Scientist: The target is MMP9 from Lepeophtheirus salmonis, with this sequence: MKTFLIATLLVAQYASSVLGCQTTTGENCIFPFTYREMTFSKCSKADYDKYWCATSVNSDGSFKTFGDCNSNCPMEIHSPTKECLTVGGIPCQFPFSYNGNTYSKCTSADNNGVKWCPINKYPGSSEAYHYEECNMTSQCEA

The starting binder is a nanobody: DVQLVESGGGLVQPGGSLRLSCAASESISSIYYMAWYRQGPGEQRELVAVIKMGDSTDYADSVKGRFTISRDNAKNMVYLLMSNLRPEDTAVYYCNRRGGRPWGQGTQVTVSS

Computed backbone of the complex, before any changes:
């Protein structure tokens, strides 16, 4: 009986430690979390200099607090040498429709010369949902 | 959609200082990337300063060391402190979430020599 209890506790501890990753200050990351109506199951660099995760969430799943992920956390990696990214480090979603036109690249349409792209689209649609300025030092011209 | 209202612009002498304000219609604690842009006469709108999640900041080379972006989440305000102003800083200044729509009316800064 003692041996089974010890083994059960060890399995629960291992499962918890394998499923969770921590911030650099020792807080557990919570997945999934939402940010800007995007859902994350990994640490992200979205709108930040480092990989981050939620450390608490609101009742709707949106992050409430955050921290820097440690090196053991799963990371959603995007490469500016391979992908067109926004200034927030989020992949542009191409192709997209805007005012009856289809775009395969960043556009300055209706934006006073600031080039932009969508970061998400409505499911099953080319219509965009959220937009950001393109990071034109990434692969936006290819 | 978050509505943003810029204020605090005006006429200032070269070398002067000015603080711009951006009031948000929603809590900016859920908007963790805020930026200032500017548009000079006959020019395209350009990024000036950004404040990111965790309050890390970045600046256009032309304003580094002279401009400071900050925010007060309790007041739903973003600020741009401009010091050592130059005539080439003359522009309409806009705060914006990510360089996307919608844009506010902006606030005019004029540095007259």
């Amino acid at each position: 009986m003692k041996t089974f209890l010890i083994a059960t506790l060890l399995v629960a501890q291992y499962a918890s430690s394998v499923l969770g990753c921590q911030t650099t200050t020792g807080e557990n990351c919570i997945f999934p979390f939402t940010y800007r109506e995007m859902t994350f199951s990994k640490c992200s660099k979205a709108d930040y200099d480092k990989y981050w995760c939620a450390t608490s969430v609101n009742s709707d799943g949106s992050f409430k607090t955050f921290g820097d992920c440690n090196s053991n956390c799963p990371m959603e990696i995007h490469s500016p040498t391979k992908e067109c990214l926004t200034v927030g480090g989020i992949p542009c979603q191409f192709p997209f429709s805007y005012n009856g036109n289809t775009y395969s690249k960043c556009t300055s349409a209706d934006n006073n010369g600031v080039k932009w792209c969508p970061i998400n689209k409505y499911p099953g649609s080319s219509e965009a949902y959220h937009y950001e300025e393109c990071n034109m030092t990434s692969q936006c011209e290819a | 959609d978050v509505q943003l209202v810029e204020s605090g612009g005006g006429l200032v002498q070269p070398g002067g200082s000015l603080r711009l304000s951006c009031a948000a219609s929603e809590s900016i604690s859920s908007i963790y990337y805020m930026a200032w842009y500017r548009q000079g006469p006959g020019e395209q709108r350009e990024l000036v300063a950004v404040i990111k999640m965790g309050d890390s900041t970045d600046y256009a080379d032309s304003v580094k060391g002279r401009f400071t972006i900050s925010r007060d989440n309790a007041k739903n305000m973003v600020y741009l402190l401009m010091s050592n102003l130059r005539p080439e800083d003359t522009a309409v200044y806009y705060c914006n979430r990510r360089g996307g729509r919608p844009w506010g009316q902006g606030t005019q800064v004029t540095v007259s020599s």

Colleague: Every structure and outcome here is computed, not measured.

Scientist: Numbering each chain sequentially, the first mutant carries Y32W and G54S. True or false: it binds about as well as the starting design?

Colleague: False; it is predicted to bind worse. The binder's Y32, in CDR1, rests against target Y35 and F63, while its G54, in CDR2, only grazes target Y48 and F66. Both substitutions add bulk, but the mutant has no reliable modelled position on the target, and neither can be singled out. The starting design stays.

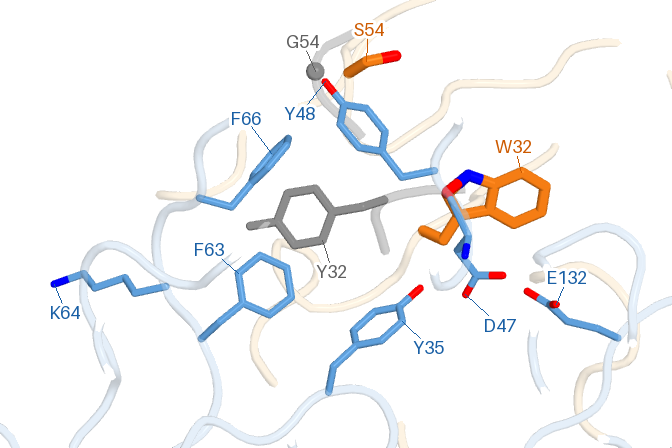
Y32W and G54S near target Y35, Y48, F63 and F66, with old side chains gray, new ones orange and target residues blue. These views use one predicted model apiece and draw its polar contacts as dashes; only those that persist from model to model count as bonds in the text.

Scientist: What is the effect of Y32W with Y33K?

Colleague: Unfavourable: predicted binding suffers, so we keep neither. The binder's Y33 lies against target D47, V87 and G88. Lysine could in principle pair with the aspartate, but it gives up the ring's broad surface. No dependable pose emerges, and Y32W could equally be responsible.

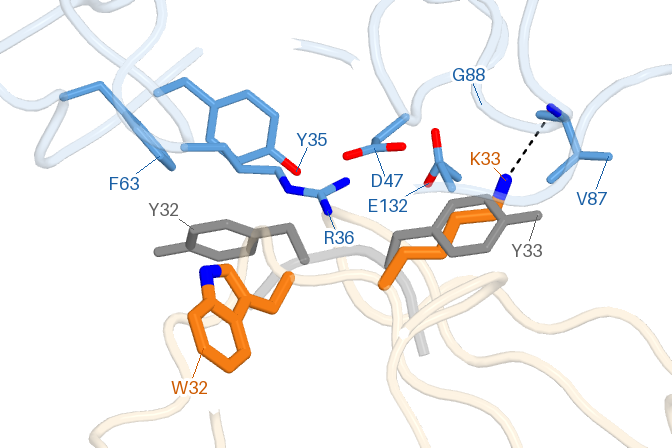
Y32W and Y33K beside target Y35, D47, F63, V87 and G88.

Scientist: Does the mutant with S56I and R98L have improved binding?

Colleague: No, predicted binding declines, and the starting design remains. The binder's S56, in CDR2, hydrogen-bonds to target D49. Its R98, in CDR3, forms salt bridges with target D47 and E132. The mutant's placement is uncertain, but two hydrocarbon side chains plausibly suit these acidic surroundings poorly.

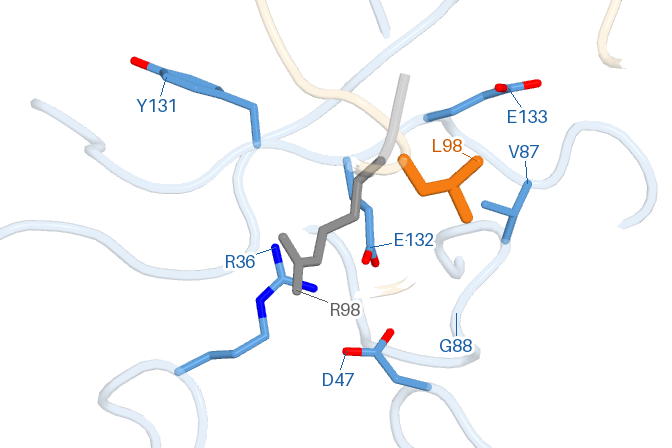
R98L among target R36, D47, E132 and E133.

Scientist: Is the binder improved by G54S alone?

Colleague: It appears not; predicted binding worsens, with no trustworthy pose, and glycine stays. Its faint contact with target Y48 and F66 doesn't explain that. The loop may need a backbone shape that glycine adopts easily, or lack room for a side chain.

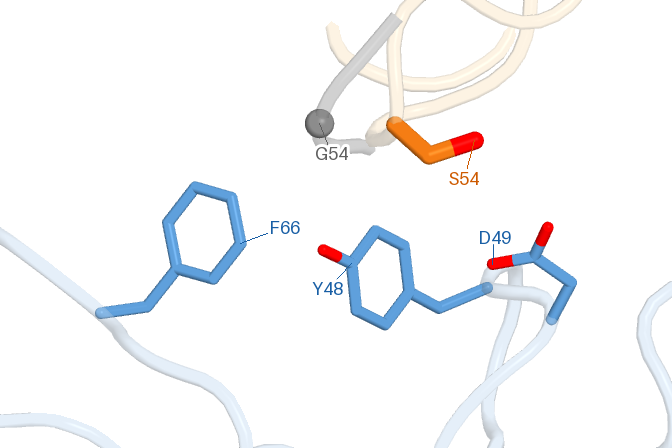
G54S near target Y48, D49 and F66.

Scientist: True or false: a mutant with R98H and R101H binds about as well as the starting design?

Colleague: False; it is predicted to bind better and becomes the best design so far. The binder's R98 has its salt bridges, but also sits close to the positive target R36. H98 gives up the bridges and that repulsion, while still packing against target R36 and E132 and keeping a backbone hydrogen bond with E133.

Further along CDR3, R101 hydrogen-bonds to target Y98 and lies against Y98 and D110. H101 instead nestles against target Y98, W116 and Y131, and its backbone bonds to N111. Less repulsion and a ring among aromatic neighbours could both help, but their shares are unknown.

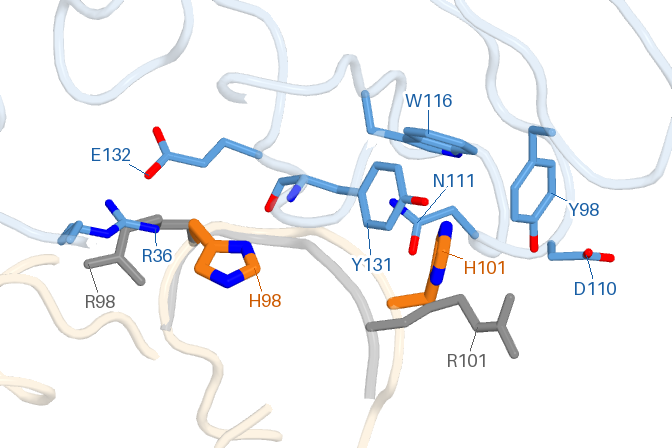
R98H and R101H with target R36, Y98, N111, W116, Y131 and E132.

Scientist: On that design, how do Y33Q and H101I affect binding?

Colleague: Very unfavourably: predicted binding drops sharply, and both are discarded. One removes the binder's ring from target D47, V87 and G88; the other removes its ring from target Y98, W116 and Y131. Losing either flat surface could matter, but the model cannot place this mutant with confidence.

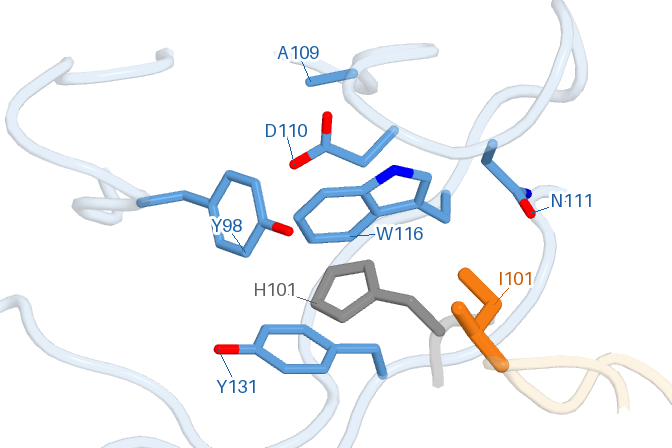
H101I beside target Y98, N111, W116 and Y131.

Scientist: Compared with the best design so far, do K52R and S56T improve binding?

Colleague: Yes, predicted binding improves, and both are carried forward. In CDR2, the binder's K52 forms a salt bridge with target D49, and S56 hydrogen-bonds to it. Both bonds give way to packing: R52 lies against target D47 and Y48, and T56 against D49. Elsewhere, the binder's H101 gains a hydrogen bond to target Y98 and contact with N111. Arginine's flat end and threonine's extra methyl may give a closer fit, though neither is tested alone.

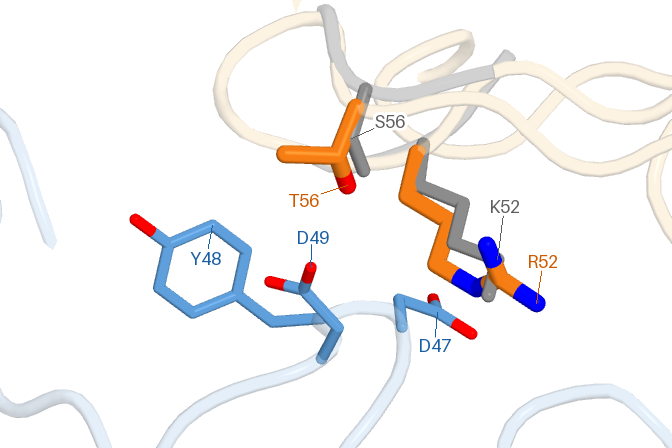
K52R and S56T alongside target D47, Y48 and D49.

Scientist: Is the binder improved by G99I and G100V?

Colleague: It appears not; predicted binding is far worse, so both glycines stay. In CDR3, the binder's G99 bonds through its backbone to target N111, and G100 just brushes target N111, Y131 and E133. Branched side chains restrict the backbone and might disturb that bond, although there is no reliable pose to show it.

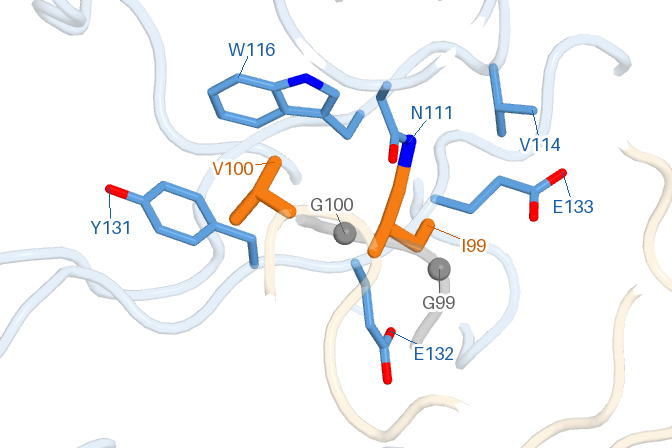
G99I and G100V near target N111, W116, Y131 and E133.

Scientist: True or false: the G99S and G100R mutant binds about as well as the best design so far?

Colleague: False; it is predicted to bind far worse and is set aside. Serine is a small addition, and arginine might have reached target E133, yet no convincing complex forms in the model. The trouble could lie at either position.

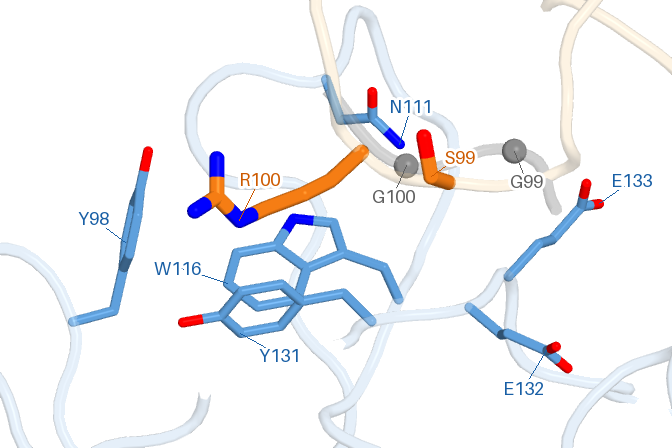
G99S and G100R with target Y98, N111, Y131 and E133.

Scientist: What does T56K do to binding?

Colleague: It is strongly unfavourable in the prediction, and threonine stays. The binder's T56 rests against target D49, so a positive charge looks attractive, but the mutant finds no dependable pose. Serine and threonine are both accommodated here, which suggests that a short hydroxyl-bearing side chain matters more than an opposite charge.

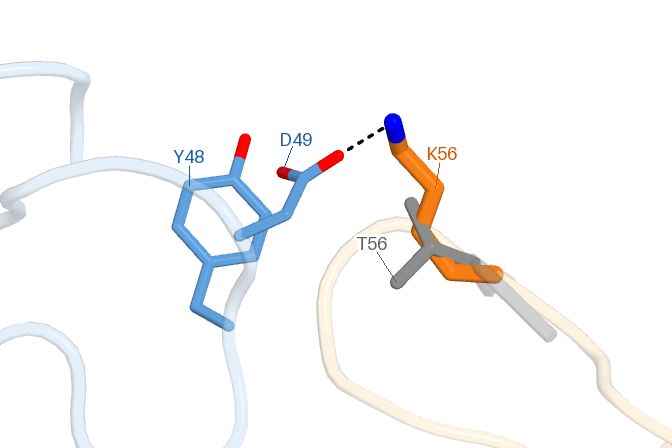
T56K next to target Y48 and D49.

Scientist: Does Y32F bind better than the best design so far?

Colleague: No, predicted binding declines steeply, and tyrosine is kept. Phenylalanine removes only the hydroxyl from the binder's ring against target Y35 and F63, yet the pose becomes uncertain. The hydroxyl seems to matter, but it makes no modelled hydrogen bond to the target, so the contacts leave this unexplained.

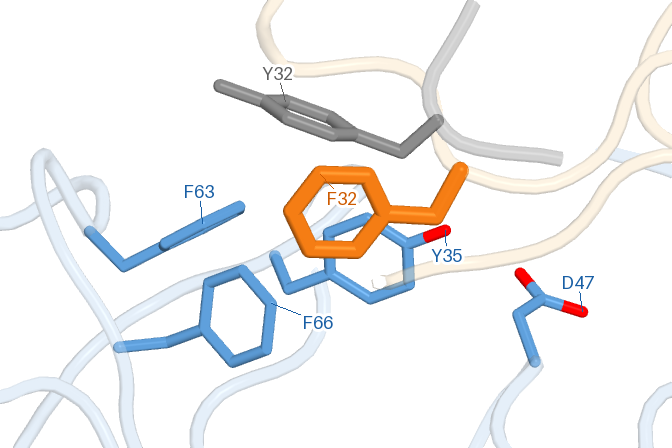
Y32F beside target Y35, F63 and F66.

Scientist: Is the binder improved by G99S with G100F?

Colleague: It appears not; predicted binding worsens greatly, and neither is retained. A ring at binder position 100 could suit nearby target Y131, but the mutant cannot be placed reliably. Every mutant replacing G99 also changes G100, so the cause remains open.

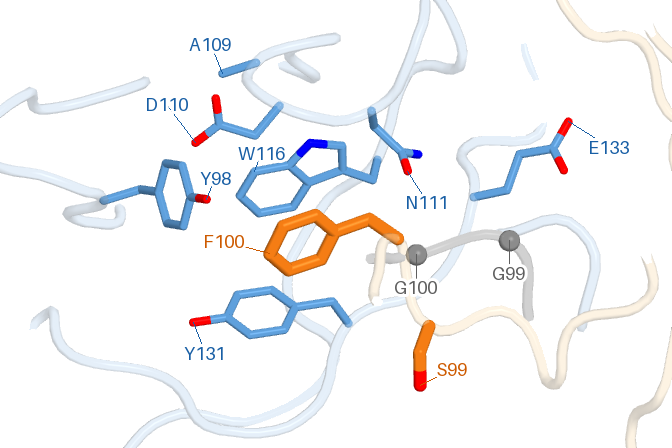
G99S and G100F near target Y98, N111, W116 and Y131.

Scientist: True or false: Y32F with H101D binds about as well as the best design so far?

Colleague: False; predicted binding is far worse, with no trustworthy pose, and both are dropped. The binder's H101 hydrogen-bonds to target Y98 and N111 and also touches D110, W116 and Y131. Aspartate would remove the ring and put a negative charge near D110. However, Y32F alone already causes a large loss, so this says little about H101D.

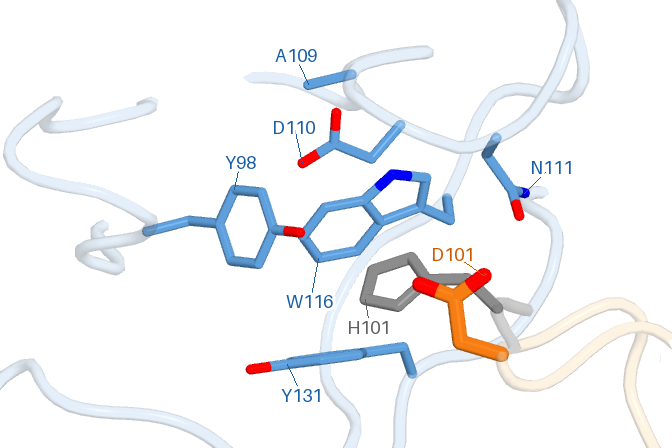
H101D, overlaid on the earlier design's pose, among target Y98, D110, N111, W116 and Y131.

Scientist: What is the effect of G100W alone?

Colleague: Very favourable: predicted binding improves greatly, making this the best design so far. Where the binder's G100 hardly reaches the target, W100 packs against target Y98, N111, W116 and Y131. Its broad ring system probably fills unused space in this aromatic patch.

Other contacts adjust. The binder's H101 loses its bond and packing with target Y98 but bonds to the backbone of D110. In the framework, W103 gains contact with target V114, while R45 loses one hydrogen bond to target N112. Since position 100 can take so large a residue, replacing G99 becomes the likelier problem in the earlier pairs, though that is untested alone.

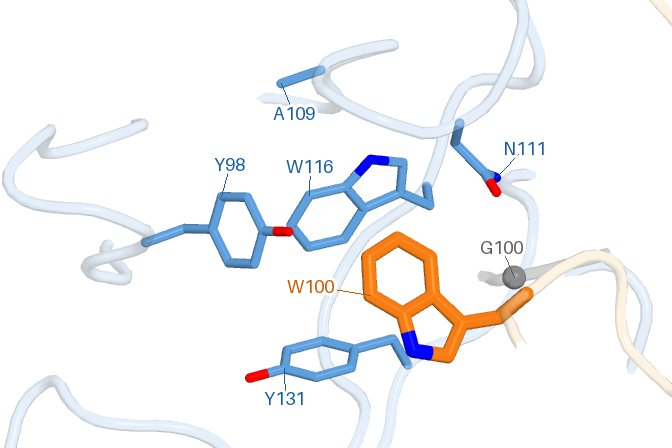
G100W with target Y98, N111, W116 and Y131.

Scientist: Against that design, does M53W improve binding?

Colleague: No, predicted binding falls a long way, and methionine stays. The binder's M53, in CDR2, fits among target Y48, W52, F63 and F66, and its backbone bonds to that of D47. The tryptophan mutant has no reliable pose. This aromatic pocket is already occupied, and probably accepts a flexible chain more readily than a large, rigid ring.

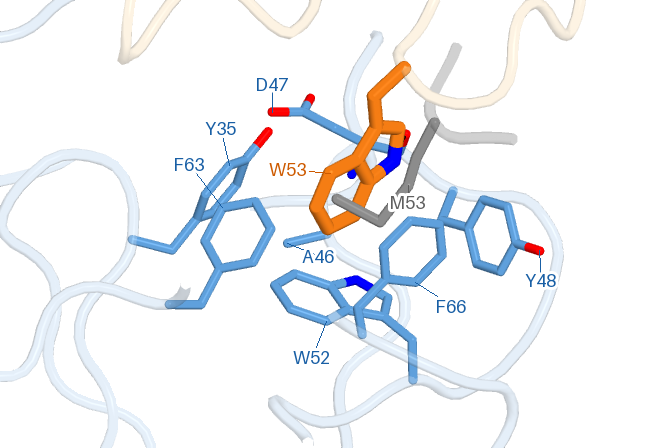
M53W among target D47, Y48, W52, F63 and F66.

Scientist: Which design is best overall?

Colleague: The one with K52R, S56T, R98H, G100W and R101H. It has a confidently modelled interface and is predicted to bind far better than the start.

Its sequence is: DVQLVESGGGLVQPGGSLRLSCAASESISSIYYMAWYRQGPGEQRELVAVIRMGDTTDYADSVKGRFTISRDNAKNMVYLLMSNLRPEDTAVYYCNRHGWHPWGQGTQVTVSS

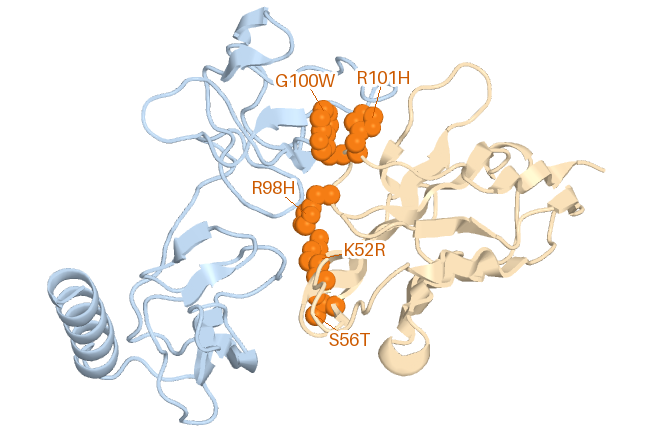
The final complex, with the target pale blue, the binder pale orange and side chains that differ from the start as orange spheres.

Scientist: What does this target want from a binder?

Colleague: The predictions favour filling two aromatic regions differently: large W100 against target Y98, W116 and Y131, and flexible M53 among target Y48, W52, F63 and F66. In CDR1, they favour keeping Y32, hydroxyl included, and less certainly Y33.

Around the charged residues, they favour fit over salt bridges. The binder's R52 and short T56 cover target D47 to D49. Its H98 hydrogen-bonds to both target R36 and D47 in the final model, and its H101 bonds to the backbone of target D110. These four are supported only as pairs. The binder's framework residues Y37, Q44, R45 and W103 also meet target N111 to V114 and E133, though none is varied.

The predictions argue against phenylalanine at binder position 32, tryptophan at 53, lysine at 56 and even serine at 54. They also favour leaving G99, with its backbone bond to target N111, in place while the neighbouring position supplies the bulk.